User: What is the target?

Reply: It is profilin, a small actin-binding protein, from a fungus in the Agaricomycotina. The site is mostly helical, combining a stretch near the N terminus with the C-terminal helix.

User: Here is the target sequence: MSWQTYVDNNLVGSGKVSKAAIIGQSGGVWAASPGYNLSPAEQKAIVNAFTNPAETQANGVRLAGQKFFVLSVDVLTGQILGKKGADGCTIIKTKQAVLVTEYKAPIQHPESVPVVVSVADYLKSVNY

And here is the starting nanobody: QVQLVESGGGLVQAGGSLRLACIASGRTAYIKIMAWFRQAPGKEREFVAAIELKGGTTYYGESVKGRFTISRDNAKNTVYLQMNRLKPEDTAVYFCAAGIVPGYSFRKPEGYNFWGQGTQVTVSS

Co-folded model of the target and the binder:
Amino acid sequence: MSWQTYVDNNLVGSGKVSKAAIIGQSGGVWAASPGYNLSPAEQKAIVNAFTNPAETQANGVRLAGQKFFVLSVDVLTGQILGKKGADGCTIIKTKQAVLVTEYKAPIQHPESVPVVVSVADYLKSVNY
Amino acid sequence: QVQLVESGGGLVQAGGSLRLACIASGRTAYIKIMAWFRQAPGKEREFVAAIELKGGTTYYGESVKGRFTISRDNAKNTVYLQMNRLKPEDTAVYFCAAGIVPGYSFRKPEGYNFWGQGTQVTVSS
């Protein structure tokens, strides 16, 4: 199973995620949906977003040049939920990676989050 | 890792019945959906049936709806396919599949992460 398969089939292919990337916590993009370009600065900020949750919630996160308002940072589950108007994002930290996902209206977090959690939980169980 | 082992295939007369079983082992707590696909010689894999493990929602391909029933044993990570009123066109290798994501893409083989080796079902006229 390639990293791109998780992005294309399990995340985007679910119909509940419009864009996705898997980035390494030590750097690098392991996979990304076509045209979804997270800059090196964005990657570093995403990896570090869990270190100071109050700061992250106050400042938001930037994904592919677009700022999302952060609704919550849950350091115990390693989850960030964000909004940009009717669109949103779900960012989940695993052991070695971070899943970075977006959805577009009419999808909302209750539909998108279970997909991202399912992939993250499996990757954690196999030590990624 | 998840391993899937199918059983119950065989030769059966048209109009007859068979019951297939698929036993999942390994990291099965992370499986959200299980399904059956089939493949006749020279054809693409065809969706047969799926069951979501939470809530038990079932889905069927049009060619088998009303004749086949997918079910599960909650205690044993086992999914069954009861195949009734079998026709010669049901002849195929039947594959069990399991996915780690809820069944939003249940009809497509790409929605599934683990596959069994398949079991042959042959329906004679």

How do they meet?

Reply: Every structure and outcome discussed here is computed, not measured. Numbering runs sequentially along each chain, without an antibody scheme.

In the binder's CDR1, Arg27 hydrogen-bonds to the backbone of target Ser125, and Tyr30 lies against target Asp121, Tyr122 and Ser125. CDR3 supplies the rest. Ile100 and Phe114 rest on target Tyr122, while Val101 and Tyr104 meet target Val115. Ser105 hydrogen-bonds to the backbone of target Gly13, and Asn113 to target Asn10.

User: What does S105R+E110Q+G111S do in the first round?

Reply: It is predicted to strengthen binding and becomes the working design. Arg105 keeps the hydrogen bond to target Gly13, and its longer side chain also reaches target Ser14, which binder Tyr104 releases. Binder Pro102 gains contact with target Val115. Positions 110 and 111 still only graze the target. The added reach may help, but the mutations are not tested separately.

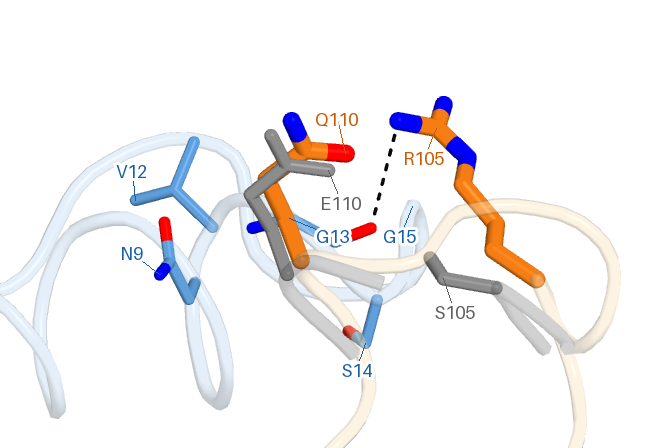
S105R and E110Q near target Asn9, Gly13 and Ser14, with old side chains gray, new ones orange and target residues blue. The close-ups each come from a single predicted structure, whose polar contacts are dashed; the discussion ignores those that don't recur across predictions.

User: What about P102I+R105S+Q110P?

Reply: Predicted affinity decreases, so the working design stays. Ser105 hardly reaches target Gly13, and binder residues 102 and 104 both let go of target Val115. New backbone hydrogen bonds, from Pro110 to target Asn9 and Tyr104 to target Gly13, apparently do not compensate.

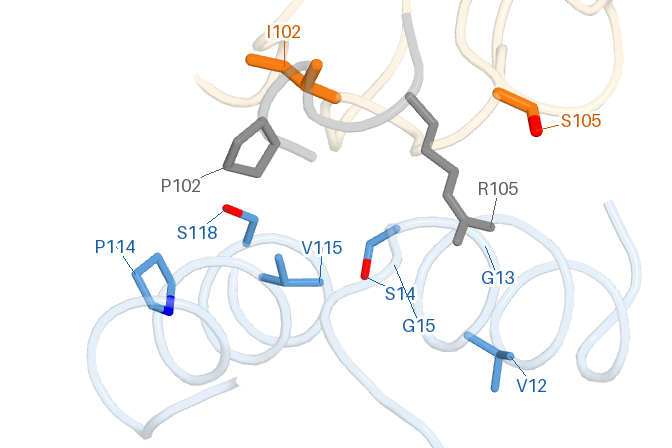
R105S and P102I near target Gly13, Ser14 and Val115.

User: And Y30H+P102V+N113Q?

Reply: This set is predicted to be beneficial and is carried forward. His30 covers the same target residues as the tyrosine and adds a hydrogen bond to target Ser125. Gln113, one methylene longer than asparagine, keeps its bond to target Asn10 and reaches target Tyr6. Binder Ile100 trades that tyrosine for target Val119, and Tyr104 gains a backbone bond to target Gly13. Val102 gives up target Val115, so that contact seems dispensable.

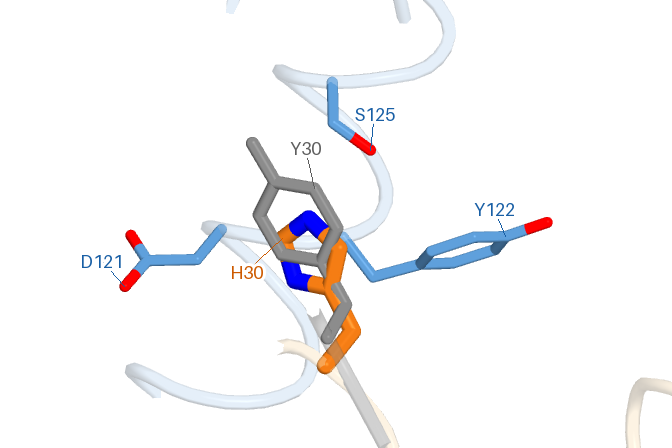
Y30H beside target Asp121, Tyr122 and Ser125.

User: How does R27L+K32S+R105T fare?

Reply: It is predicted to weaken binding sharply, with no reliable pose, and is dropped. Leucine has no side-chain donor to replace Arg27's bond to target Ser125, and threonine is much shorter than Arg105, which lies along target Asn9 and Gly13. Lys32 only brushes target Ser118. Either arginine's loss could matter, as could removing three positive charges together.

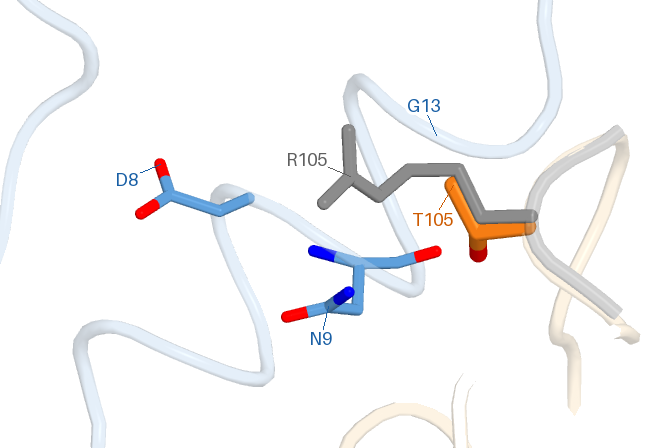
R105T near target Asp8, Asn9 and Gly13, with the variant laid onto the earlier pose.

User: What happens with A29I+L53W+G103T?

Reply: Predicted affinity increases, giving a new working design. Gly103 only skims the target, whereas Thr103 hydrogen-bonds to the backbone of target Asn9 and Gly13. Binder Ser111 also gains a bond to target Asn9, though Arg27 loses its bond to target Ser125. Positions 29 and 53 make no lasting contact before or after, so threonine is the likeliest contributor, although indirect effects remain possible.

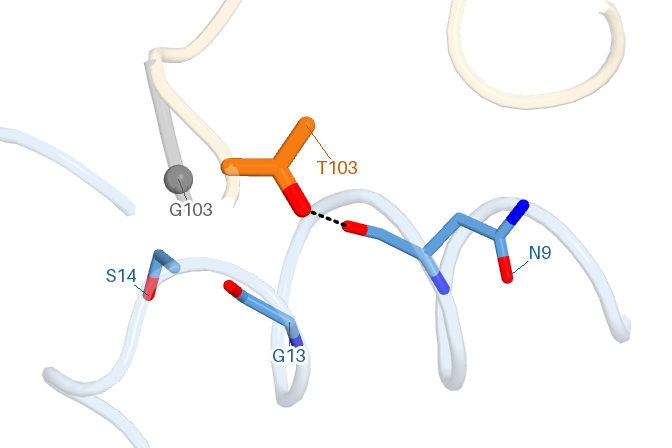
G103T beside target Asn9, Gly13 and Ser14.

User: What is the result of H30R+S111K+Y112S?

Reply: The prediction is strongly deleterious, and the set is discarded. No dependable pose emerges. His30 fits against target Tyr122 and Ser125, and Ser111 bonds to target Asn9 and Asn10, so long, charged replacements may suit neither spot. Tyr112 scarcely touches target Met1 but could support the binder's loop.

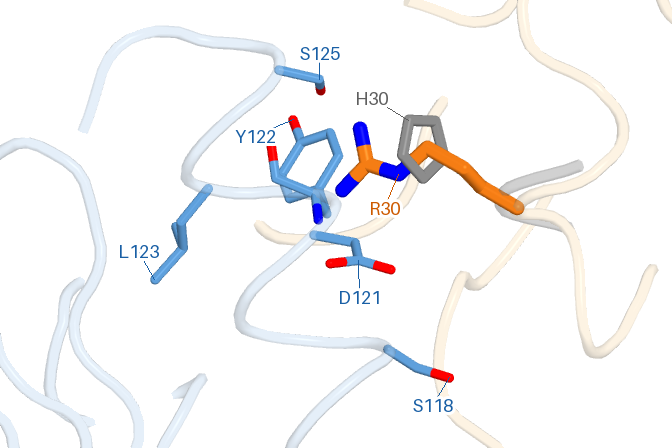
H30R near target Asp121, Tyr122 and Ser125, with the variant superimposed on the earlier pose.

User: How about I100L+Y112F+F114I?

Reply: These are predicted to diminish binding greatly and are not kept. Leu100 still meets target Tyr122 but loses target Val119, and binder His30 loses its bond to target Ser125. Ile114 stays on target Tyr122, though without an aromatic ring, while Phe112 remains marginal and Val101 gains target Val115. The contact changes are modest for such a drop, which suggests that exact shape matters here.

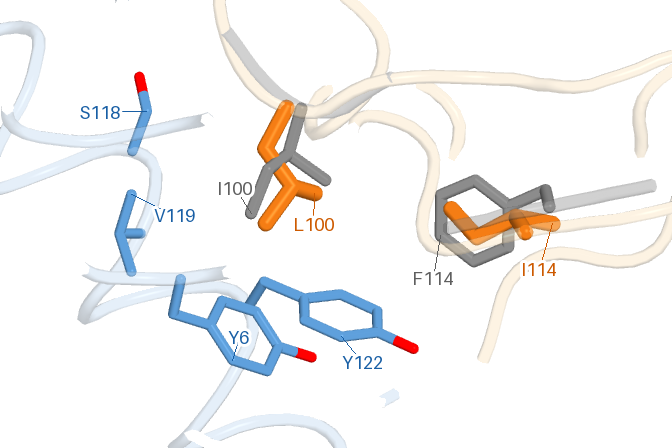
I100L and F114I near target Tyr6, Val119 and Tyr122.

User: And V101M+Y104F+F114S?

Reply: Predicted affinity falls steeply and the pose is uncertain, so the working design stands. Serine cannot supply the broad nonpolar face that Phe114 sets against target Tyr122. Methionine may fit poorly where compact Val101 meets target Asn10. Phe104 loses only a hydroxyl, which the backbone bond to target Gly13 does not use, but its share is unknown.

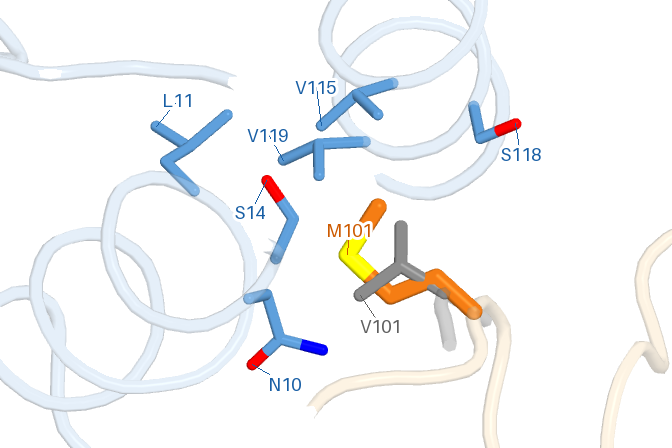
V101M among target Asn10, Ser14, Val115 and Ser118.

User: What does R105Y+S111I+Y112D give?

Reply: It is predicted to be highly deleterious, yields no trustworthy pose and is set aside. Arg105 and Ser111 both hydrogen-bond to target Asn9 in the working design. Isoleucine has no polar side chain, and tyrosine differs from arginine in shape and charge, so those bonds may be lost. Asp112 also replaces a ring with a negative charge.

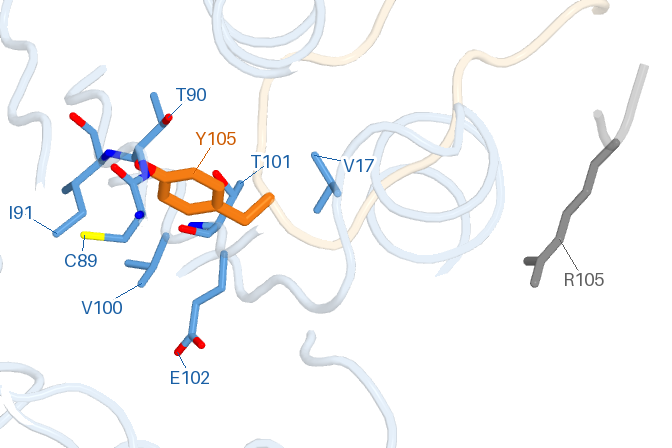
R105Y with target Val17, Cys89 and Glu102, the variant laid onto the earlier pose.

User: What about Y104L alone?

Reply: It is predicted to boost binding and joins the working design. Leu104 keeps the main-chain hydrogen bond to target Gly13. The ring's packing against target Gly13 and Gly15 disappears, while binder Arg105 regains contact with target Gly13. The ring is evidently unnecessary, and the smaller side chain may let the loop settle better.

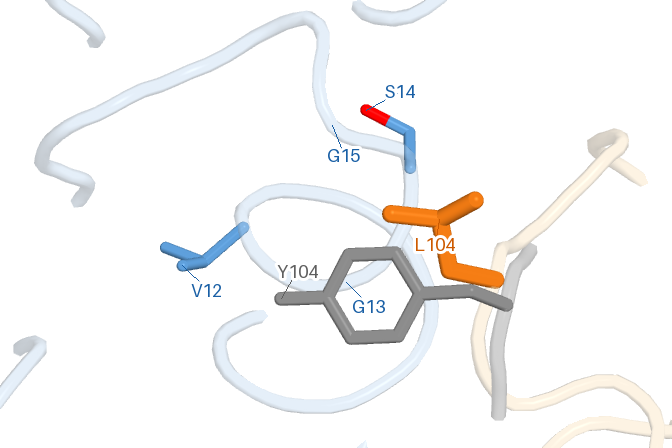
Y104L beside target Gly13, Ser14 and Gly15.

User: How does R27H+V101H+Q113F turn out?

Reply: Binding is predicted to weaken severely, with no convincing pose, so nothing is retained. Phenylalanine cannot reproduce Gln113's hydrogen bond to target Asn10, and His101 brings a bulkier ring to that same asparagine. His27 may be too short to reach target Ser125 as arginine does. Any of these could contribute.

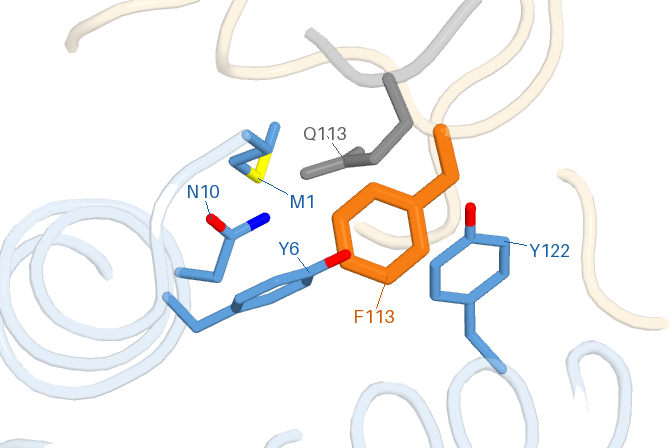
Q113F near target Met1, Tyr6, Asn10 and Tyr122.

User: And T103W by itself?

Reply: Predicted affinity drops sharply, leaving no credible pose, and Thr103 stays. Threonine's small hydroxyl-bearing side chain suits close approach to the backbone of target Asn9 and Gly13. A large indole probably both crowds that spot and breaks the hydrogen bonds. Here the effect belongs to one position.

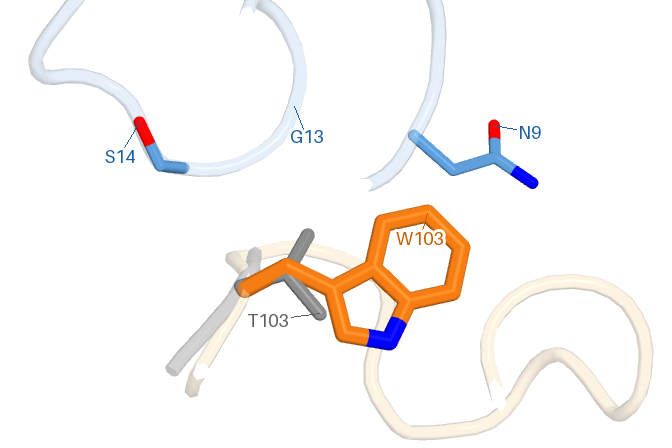
T103W beside target Asn9, Gly13 and Ser14.

User: What comes of H30D+S111D+Y112R?

Reply: The combination is predicted to be very deleterious and is left behind. Its pose is unresolved. Asp30 gives up the ring lying on target Tyr122 and may repel target Asp121. Asp111 puts a charge where the binder's backbone bonds to target Asn10, and Arg112 removes the aromatic side chain near target Met1.

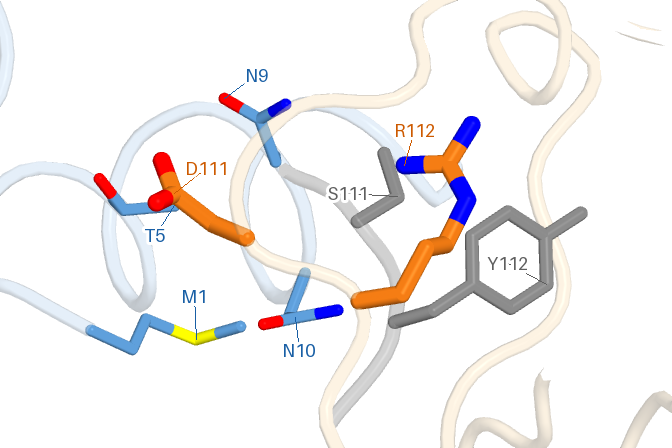
S111D and Y112R near target Met1, Asn9 and Asn10, with the variant overlaid on the earlier pose.

User: What about V101I+T103V+S111L?

Reply: These are predicted to diminish binding heavily, without a settled pose, and the working design is unchanged. Valine resembles threonine in shape but lacks the hydroxyl, probably sacrificing the bonds to target Asn9 and Gly13. Ile101 and Leu111 both add bulk near target Asn10, so crowding is another possibility.

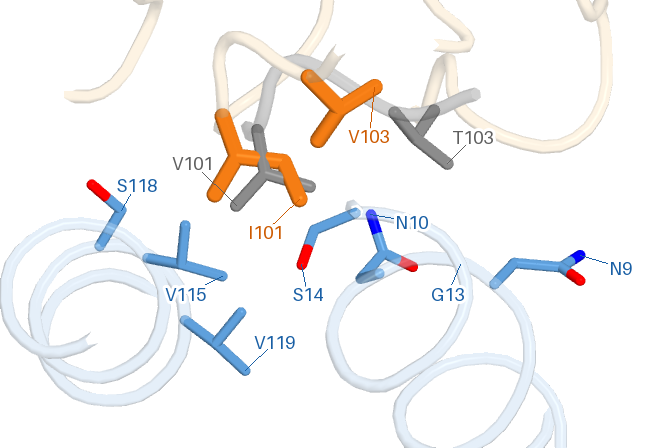
V101I and T103V near target Asn9, Asn10, Gly13 and Val115.

User: And K108R+S111A+Y112T?

Reply: Predicted affinity decreases greatly, so the set is not adopted. The contacts do not explain this. Arg108 gains a hydrogen bond to target Asn9, Ala111 keeps the backbone bond to target Asn10, and Thr112 grazes target Met1 as before. Ser111 or Tyr112 may help hold CDR3 in shape.

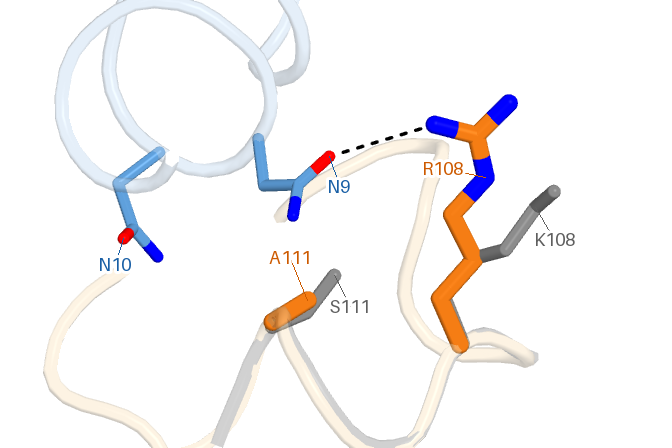
S111A and K108R beside target Asn9 and Asn10.

User: What does I100V+L104F+R105M do?

Reply: It is predicted to weaken binding drastically and is rejected. The binder shifts, and none of the three new residues holds a stable contact. Binder His30 also loses target Tyr122 and Ser125. Shortening Ile100 may loosen its fit among target Tyr6, Val119 and Tyr122, while the changes at 104 and 105 may unsettle the loop at target Gly13.

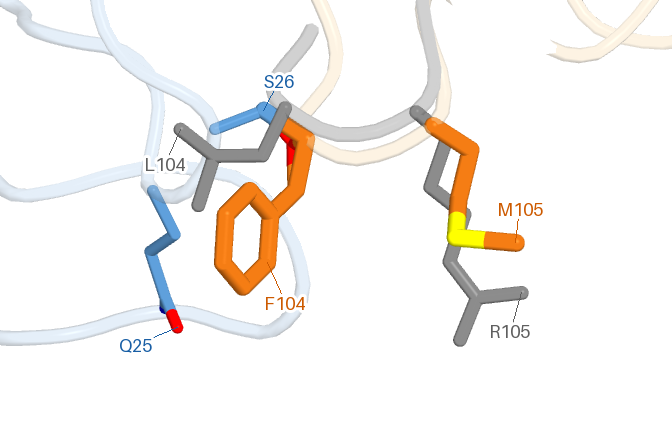
R105M and L104F near target Gln25 and Ser26, with the old binder laid onto the new pose.

User: How does Q110E fare?

Reply: It is predicted to be neutral, and Gln110 remains. Either residue only skims target Met1, Thr5 and Asn9, so this charge seems to matter little. That hints that the first round's gain comes from its other mutations, although the background differs.

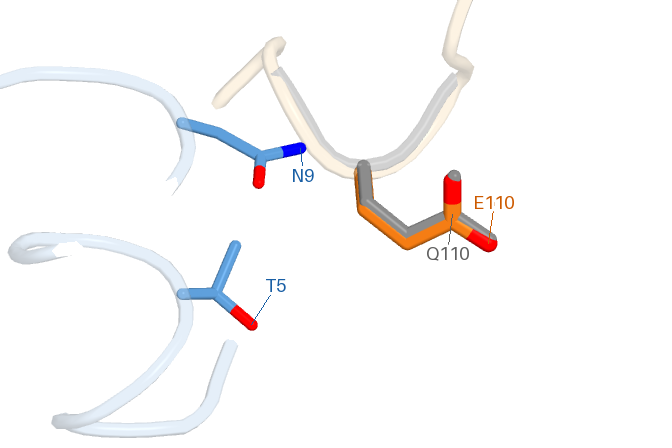
Q110E near target Thr5 and Asn9.

User: Which design is best overall?

Reply: The working design formed by Y104L, which carries A29I+Y30H+L53W+P102V+G103T+Y104L+S105R+E110Q+G111S+N113Q. It is predicted to bind far more strongly than the start, with a confidently modelled interface.

Its sequence is: QVQLVESGGGLVQAGGSLRLACIASGRTIHIKIMAWFRQAPGKEREFVAAIEWKGGTTYYGESVKGRFTISRDNAKNTVYLQMNRLKPEDTAVYFCAAGIVVTLRFRKPQSYQFWGQGTQVTVSS

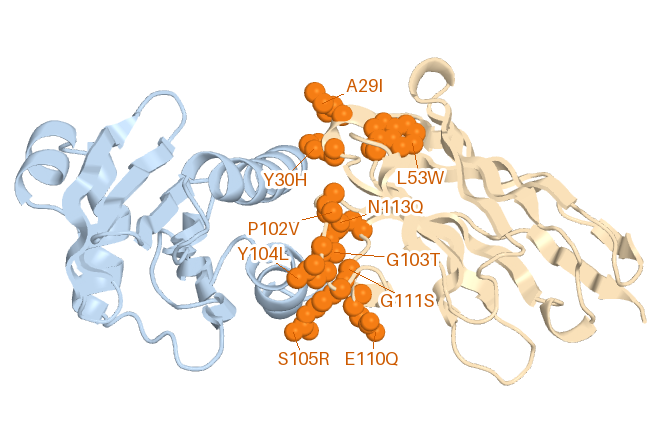
The final complex, with the target pale blue, the binder pale orange and side chains that differ from the start as orange spheres.

User: What does this target want from a binder?

Reply: The predictions favor nonpolar packing around target Tyr122, from binder Ile100 and aromatic Phe114. Beside them, His30 offers a polar ring for target Ser125, whose backbone Arg27 also reaches.

Around target Asn9, Asn10 and Gly13, they favor close fits and hydrogen bonds: compact Val101, hydroxyl-bearing Thr103, long Arg105, small Ser111 and the amide of Gln113. Position 104 bonds through its backbone and does better with leucine than tyrosine. Position 110 accepts glutamine or glutamate.

They argue against tryptophan at 103 and, less directly, against charge at 30, extra bulk at 101 or 111, and reshaping Ile100 or Phe114. Every variant replacing Tyr112 also fares poorly despite its slight contact. These latter warnings come from combined mutations, so no single one can take the blame.